# Fitting a minibinder to a helix and strand of a YCII-related protein

A proline sits near the start of a helix in this target, offering a small nonpolar ring between polar neighbours. Beyond it, the helix mixes leucine and alanine with acidic and amide side chains, and a strand carrying phenylalanine, valine and aspartate lies alongside. The target is a YCII-related domain-containing protein from Propionibacteriales, possibly just one domain of it.

Target sequence: MQFLISVMGDETGTATPEELAATAEFNQRLEAAGQFVFVDGLAAPSTATVVDARGEAPVITDGPFLETKEYLAGFWIIEAPDRETALRLAAEGSKACNGVVEVRPFQTL

The starting binder, a 94-residue minibinder: DDDDDDDDAEDVLALFEILQEYLEAAEEKESEDELDELHEIIIERINSNDFDDEIKELFKALSKENAGGAFFYFARQILRYMRRNYGDFFDEDD

Folding the sequences together gives this model.
Amino acid sequence: MQFLISVMGDETGTATPEELAATAEFNQRLEAAGQFVFVDGLAAPSTATVVDARGEAPVITDGPFLETKEYLAGFWIIEAPDRETALRLAAEGSKACNGVVEVRPFQTL
Amino acid sequence: DDDDDDDDAEDVLALFEILQEYLEAAEEKESEDELDELHEIIIERINSNDFDDEIKELFKALSKENAGGAFFYFARQILRYMRRNYGDFFDEDD
């Protein structure tokens, strides 16, 4: 089963050297256990664009879909056998990056 | 001590520039050989320089990664950190 682990941040957050090293060690443990799928960070919400082309012409609006103080700043995609395992891994990731995370399973058949 | 900050800044700036070159080459889809060469240079600079403990901690993520996707991610995160936080350190040297 795959899970999205979303890291919530704001525009002032930057990882410390210790947090980067801890996150790298966490990623290496994920890789060694066959649990790593993907990791990346997102640019600031000010770089976002909303596109709605459901009507006769596209509507294009600068900025994020929702303006929030905290937002999706980065994420992991992991492979885990069950929800309990995914939550344990998310707790490790949360401690490593010093951030609040949200865990959501990907859709299954 | 405080008197050694200039030497550390120069070595860190040089490593910062080669990391930028790596990321640019990866985005431009340069050959695997070119990325491997830059990767080797980066690892050699991390290992051959006597960086302060804070800088060594920052580059730990890179020194443990083989070439590939995770190396690219951590290289980008280190560059983002340095641009936001370490830029003042480089400005002191100017």

All structures and binding effects here were computed, and only experiments could confirm them.

In the starting model, the binder's third helix lay against target Pro17, Glu18 and Ala21, and its Lys64 formed a salt bridge with target Glu25. After a short loop, the fourth helix met the target helix around Ala24 and the strand at Val39 and Asp40, where binder Arg76 made another salt bridge. A script chose the replacements, building each candidate on the running best.

## Around the proline

The first candidate, E57Y in the binder's third helix, left predicted binding about where it was. Glu57 had rested against target Pro17 and Glu18, and tyrosine touched the same pair. An aromatic ring can suit a proline, but this one found no additional partner, and the starting design remained the running best.

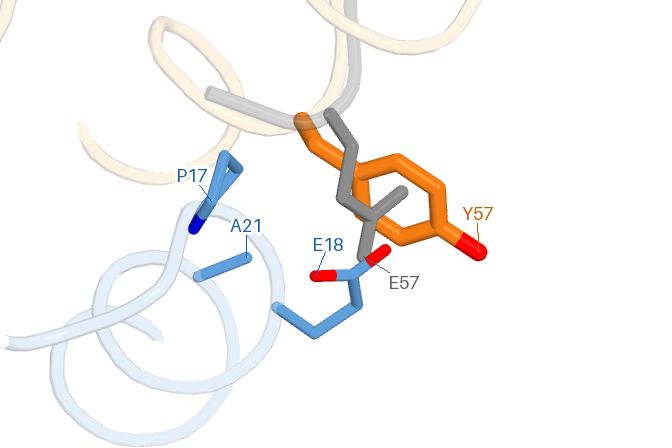
E57Y near target Pro17, Glu18 and Ala21, with the old side chain in gray, the new one in orange and target residues in blue. Each close-up shows one of several predicted models, with close polar atoms joined by dashes; some don't hold up in repeat predictions, and the text doesn't count them.

Pairing E57R with Y73L, in the fourth helix, came out behind in the prediction. Binder Glu57 had contacted target Pro17 and Glu18, while binder Tyr73 had covered target Val39 and Asp40. The new complex could not be placed reliably, so there were no contacts to compare and neither replacement could be singled out.

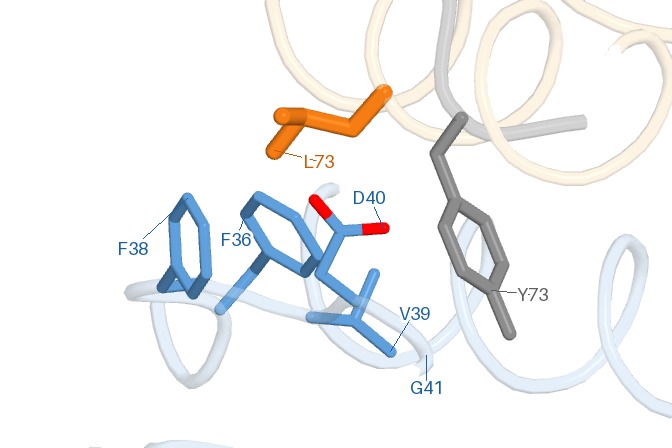
Y73L beside target Phe36, Phe38, Val39, Asp40 and Gly41.

E65R in the loop and Y81E in the fourth helix were together predicted to diminish binding. Arginine removed an acid from near target Glu31, which looks sensible on paper, but glutamate took away a ring that had leaned on target Thr14 and Pro17. That loss may have outweighed any electrostatic benefit, though no dependable pose emerged to show it.

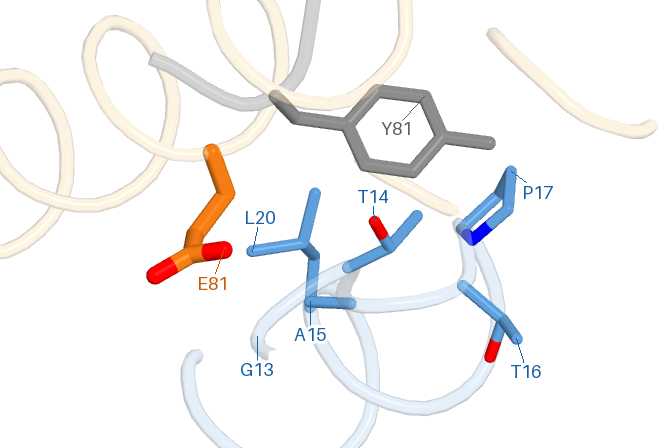
Y81E near the target stretch from Gly13 to Pro17, along with Leu20.

With I78Y, also in the fourth helix, the design was expected to be a weaker binder. Ile78 had only grazed target Leu20. A bulky tyrosine might have crowded the interface or disturbed the binder's own packing, but the model was too uncertain to say. The starting design was kept.

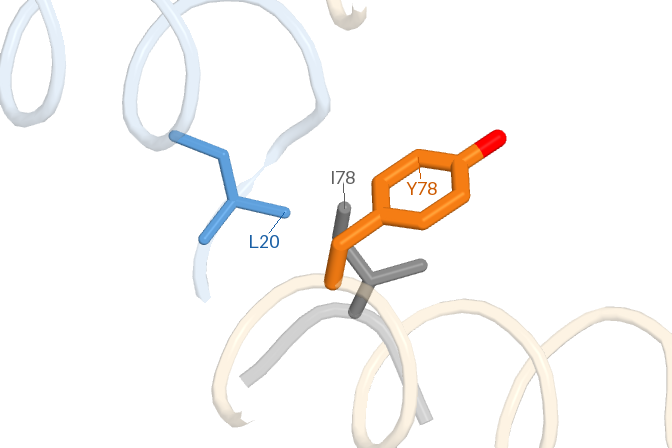
I78Y next to target Leu20.

## The fourth helix across strand and helix

The candidate combining Y73F and R84A came out ahead in the prediction and became the running best. Binder Phe73 still covered target Val39 and Asp40, now without a hydroxyl. Further along the fourth helix, Ala84 gave up arginine's hydrogen bond to target Thr14 and scarcely reached it. Binder Ala70 gained contact with target Phe36, and the salt bridge from binder Lys64 to target Glu25 disappeared. The two lost polar contacts were apparently dispensable, although the gain could not be assigned to either replacement.

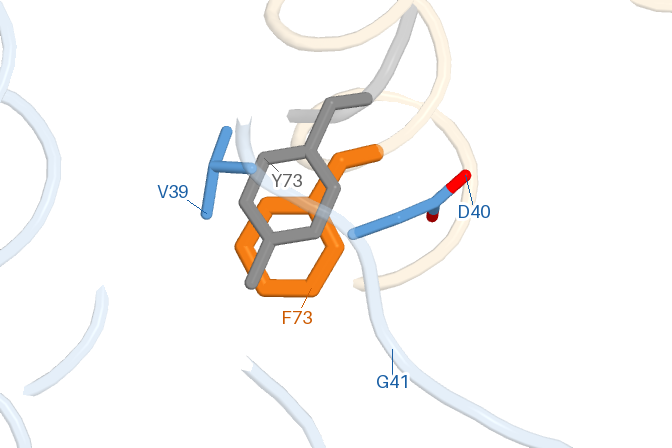
Y73F beside target Val39, Asp40 and Gly41.

F73L came out far behind in the prediction. Where the binder's ring had spread over target Val39 and Asp40, leucine yielded no trustworthy pose. Both side chains are nonpolar, so shape probably mattered here, with a flat ring fitting the strand better than a branched chain.

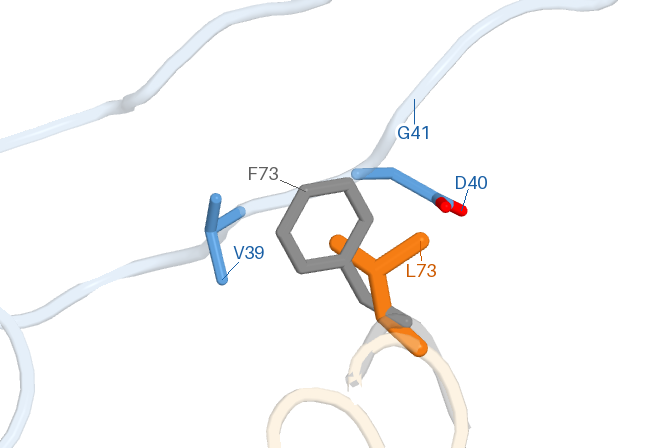
F73L alongside target Val39, Asp40 and Gly41.

Next door, F74I made little difference to predicted binding. Binder Phe74 had touched Thr23, Ala24 and Asn27 on the target helix, whereas isoleucine reached only Ala24. A backbone hydrogen bond between binder Lys64 and target Gln28 appeared and may have compensated. The running best kept its phenylalanine.

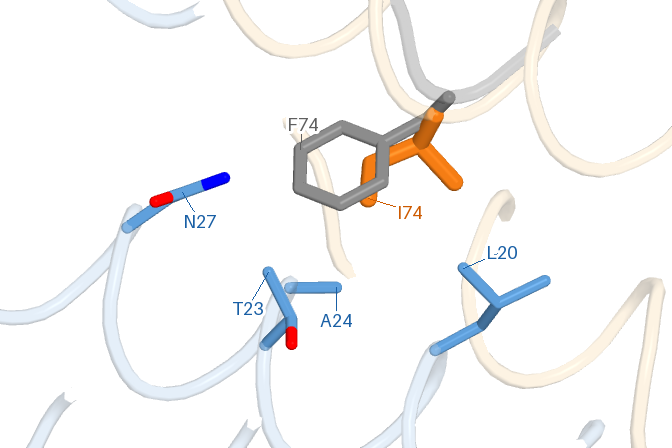
F74I facing target Leu20, Thr23, Ala24 and Asn27.

Y81N was predicted to diminish binding. In the running best, binder Tyr81 lay against target Pro17, and with asparagine the complex had no well-defined arrangement. A short polar amide is a poor substitute for a ring against proline, an inference that also fitted the earlier candidate with glutamate here.

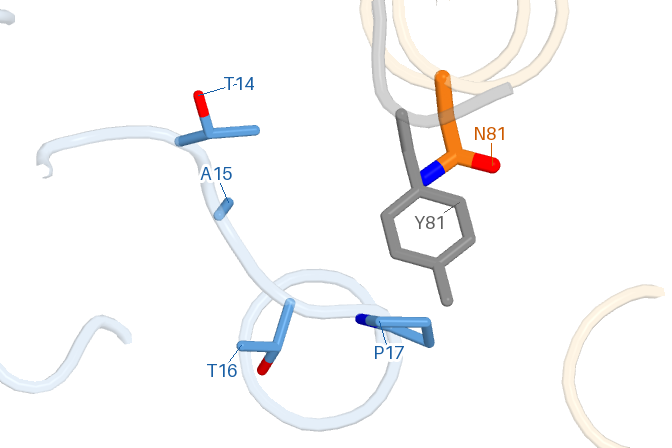
Y81N near target Thr14, Ala15, Thr16 and Pro17.

Introducing L58Y and F74L together produced what was expected to be a much weaker binder. Leu58, in the binder's third helix, had nestled against target Pro17 and Leu20, while binder Phe74 spanned target Thr23, Ala24 and Asn27. Neither new side chain could be located with confidence. Since isoleucine had been tolerated at 74, crowding by tyrosine at 58 was a reasonable suspicion, but it was never tested alone.

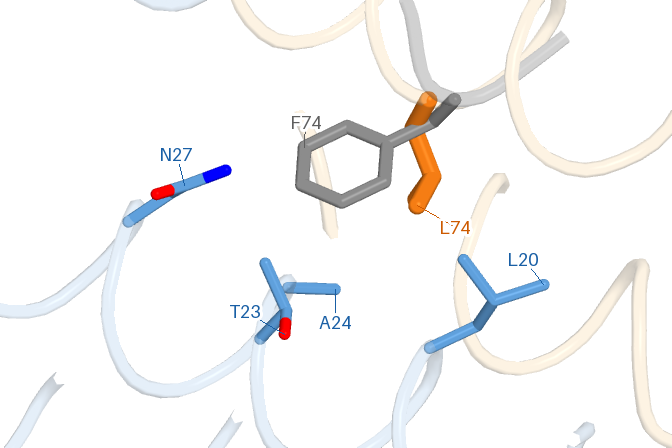
F74L opposite target Leu20, Thr23, Ala24 and Asn27.

## The loop and its flanking helices

E57F with A70V came out behind in the prediction. Binder Glu57, by now close to the like charge of target Glu25, gave way to a ring touching target Pro17, Glu18 and Ala21. In the fourth helix, Val70 kept alanine's contact with target Phe36 and added Glu31. These broader contacts did not explain the setback, and the pair was dropped.

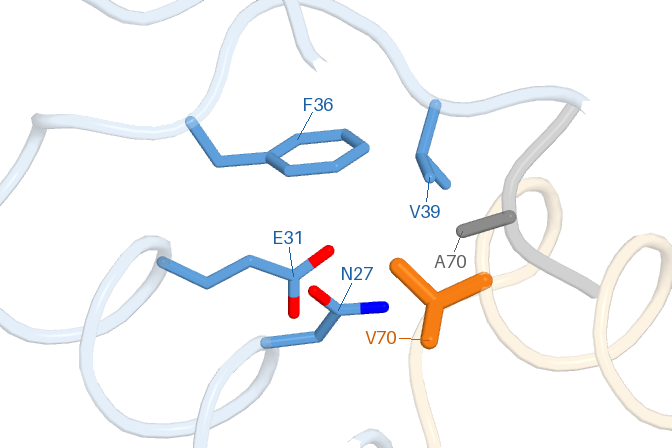
A70V among target Asn27, Glu31, Phe36 and Val39.

The loop replacement E65L was predicted to boost binding. Binder Glu65 had hardly met target Glu31, while leucine settled against target Asn27 and Gln28. Binder Ala61 also gained contact with target Ala21, and binder Asn66 formed a backbone hydrogen bond with target Glu31. Exchanging an acid for a nonpolar side chain probably let the loop sit closer to this acidic helix. The candidate became the running best.

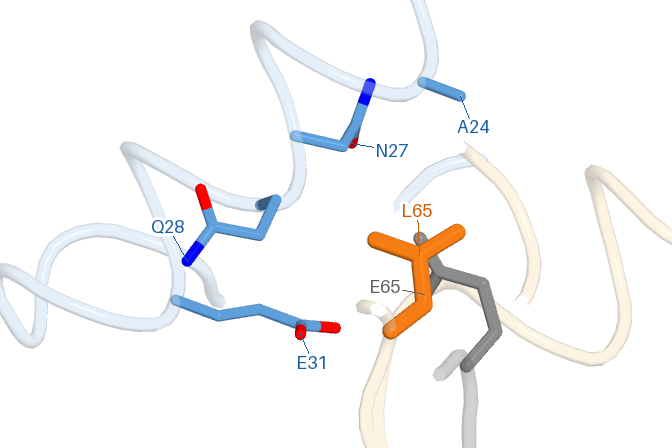
E65L near target Ala24, Asn27, Gln28 and Glu31.

With F74Q, predicted binding held roughly level. The binder's glutamine kept the ring's contacts with target Thr23 and Ala24, and hydrogen bonded to target Asn27 and the backbone of target Leu20. Binder Leu65 reached target Ala24 and binder Glu57 moved clear of target Glu25, but binder Asn66 lost its hold on target Glu31. Gains and losses seemed to cancel, and Phe74 stayed.

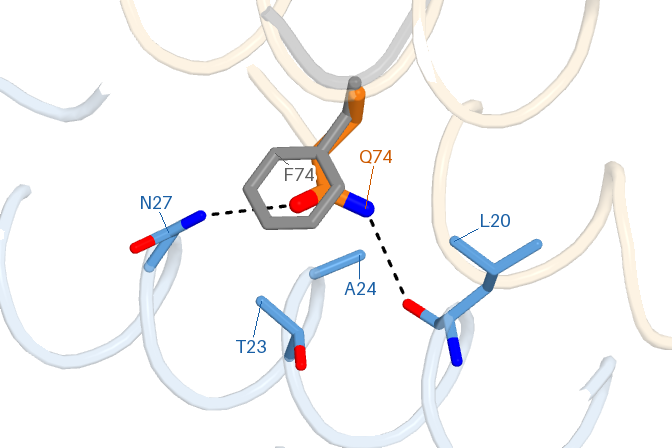
F74Q beside target Leu20, Thr23, Ala24 and Asn27.

## Along the face of the fourth helix

Q77Y was predicted to diminish binding sharply. Binder Gln77 had rested on target Leu20, and tyrosine kept that contact while extending to Ala15 in a target loop. The contacts did not account for so large a drop, though the ring may have been too bulky for the space.

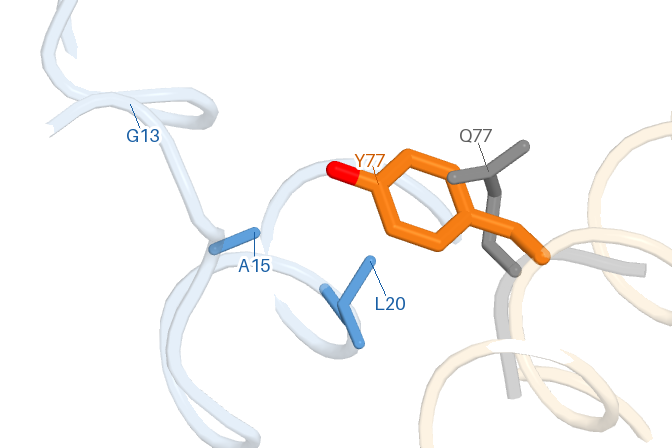
Q77Y near target Gly13, Ala15 and Leu20.

A70V combined with F73N came out about even in the prediction. The binder shifted on the target, with Val70 touching target Asn27, Gln28 and Glu31 as well as Phe36, and Asn73 retaining target Val39 but not Asp40. Binder Lys64 and Asn66 made backbone hydrogen bonds with target Gln28, replacing the one to Glu31. Binder Leu65 left target Asn27, and binder Glu57 traded one acidic neighbour, target Glu25, for another, Glu18. The altered pose may explain how the design coped without a ring at 73. It was not carried forward.

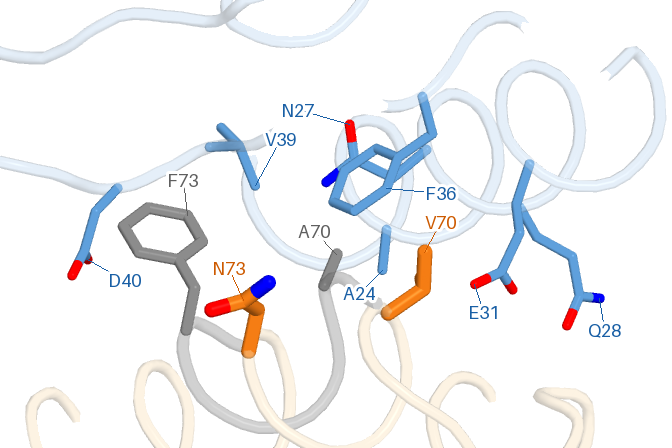
A70V and F73N with target Ala24, Asn27, Gln28, Glu31, Phe36, Val39 and Asp40.

The candidate carrying F73L and F74Q was expected to be a weaker binder. This time binder Leu73 could be placed, touching target Val39 and Asp40 as phenylalanine had. Binder Gln74 contacted target Thr23 and Ala24 and hydrogen bonded to Thr23, but missed Asn27. Elsewhere, binder Leu65 gained target Ala24 and binder Asn66 lost some contact with target Glu31. F74Q alone had been neutral on this same design, which pointed to leucine as the likelier liability.

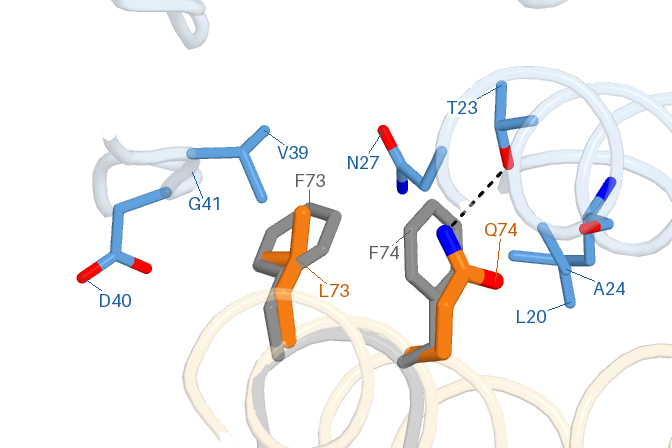
F73L and F74Q facing target Leu20, Thr23, Ala24, Asn27, Val39, Asp40 and Gly41.

## The strand edge and the target helix

G69N, early in the binder's fourth helix, came out ahead in the prediction. Glycine had only brushed target Phe36. Asparagine reached target Phe38 and hydrogen bonded to the backbone of target Val39, plausibly filling a gap that glycine had left beside the strand. This became the running best.

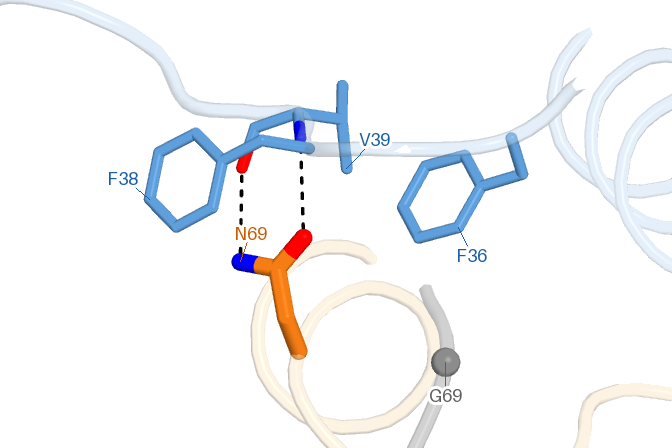
G69N beside target Phe36, Phe38 and Val39, with the old binder laid onto the new pose.

Tried on this new background, F74Q again left predicted binding essentially unchanged. The binder's glutamine touched target Thr23 and Ala24 but not Asn27, and binder Asn69 picked up target Phe36. The earlier hydrogen bonds from position 74 did not recur, suggesting that they mattered little. Phenylalanine was retained.

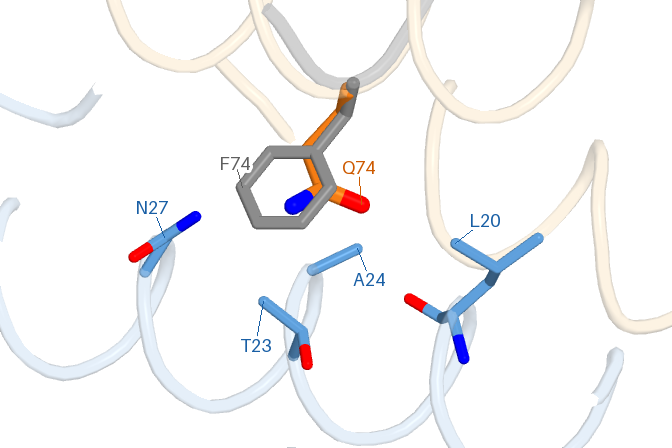
F74Q against target Leu20, Thr23, Ala24 and Asn27.

Together, E57L and F90L gave what was expected to be a stronger binder, and both entered the running best. Binder Leu57 removed the charge near target Glu25 and lay across target Pro17, Glu18 and Ala21. Position 90, in the fourth helix, had no consistent target contact before or after. That made Leu57 the more obvious explanation, but it was not isolated, and phenylalanine had reached the same residues in a pair that fared worse.

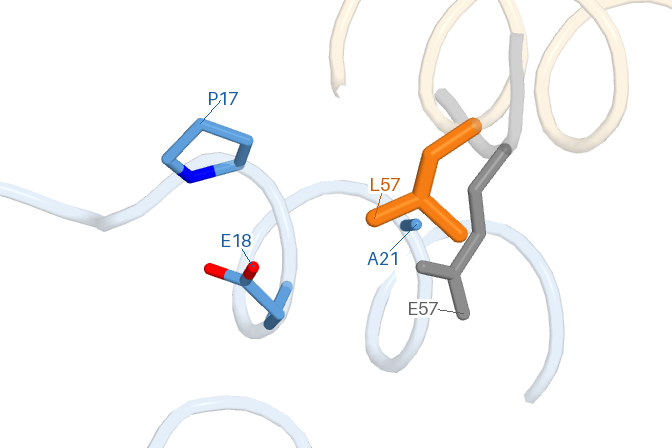
E57L over target Pro17, Glu18 and Ala21.

N69V produced no clear change in predicted binding, so asparagine stayed. The binder's valine kept the contact with target Phe38 but could not hydrogen bond to the backbone of target Val39, and binder Asn66 lost some contact with target Glu31. Occupying the space beside Phe38 therefore seemed to matter more than the hydrogen bond.

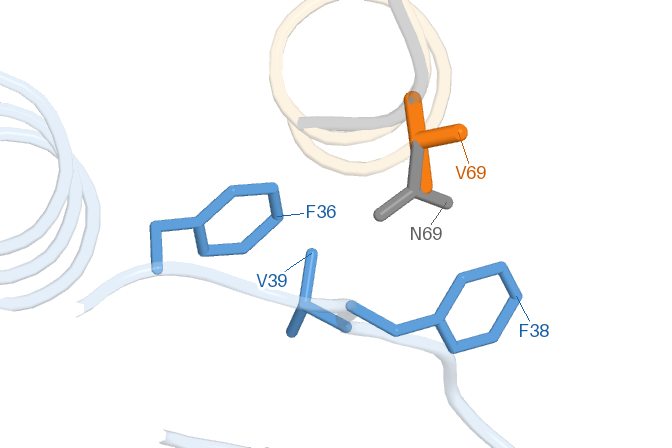
N69V near target Phe36, Phe38 and Val39.

## The whole interface

The best design overall carried E57L, E65L, G69N, Y73F, R84A and F90L. It came out far ahead of the starting design in the prediction, with a confidently modelled interface.

Final sequence: DDDDDDDDAEDVLALFEILQEYLEAAEEKESEDELDELHEIIIERINSNDFDDEIKLLFKALSKLNAGNAFFFFARQILRYMRANYGDFLDEDD

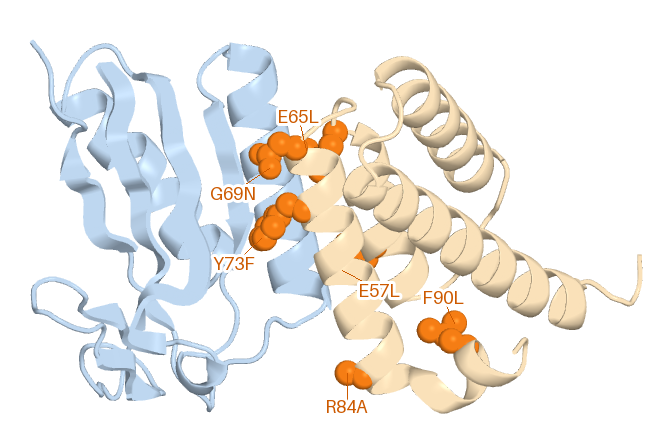
The final complex, with the target in pale blue, the binder in pale orange and side chains that differ from the start as orange spheres.

Around target Pro17, Leu20 and Ala21, the predictions favored nonpolar cover from binder Leu57, Leu58, Ala61 and Tyr81. The best support was for the tyrosine, since asparagine there diminished predicted binding. Further along the target helix, they favored leucine over glutamate at binder position 65, against target Asn27 and Gln28, with binder Asn66 meeting target Glu31. Binder position 74, facing target Ala24, was permissive and accepted phenylalanine, isoleucine or glutamine.

At the strand, the predictions favored a modest side chain at binder position 69 to reach target Phe38, with asparagine and valine serving about equally. They favored phenylalanine over leucine at 73, against target Val39 and Asp40, while asparagine held even there in a shifted pose alongside Val70. The binder's Ala70 against target Phe36 and its Arg76 salt bridge to target Asp40 completed this side, though the salt bridge was never tested.

The replacements to avoid, by these predictions, were leucine at binder position 73, asparagine at 81 and tyrosine at 77 or 78 beside target Leu20, with tyrosine at 58 also suspect. Extra bulk and extra hydrogen bonds were no guarantee of stronger predicted binding. The models favored side chains that fitted the available space, with fewer binder acids facing the target's glutamates.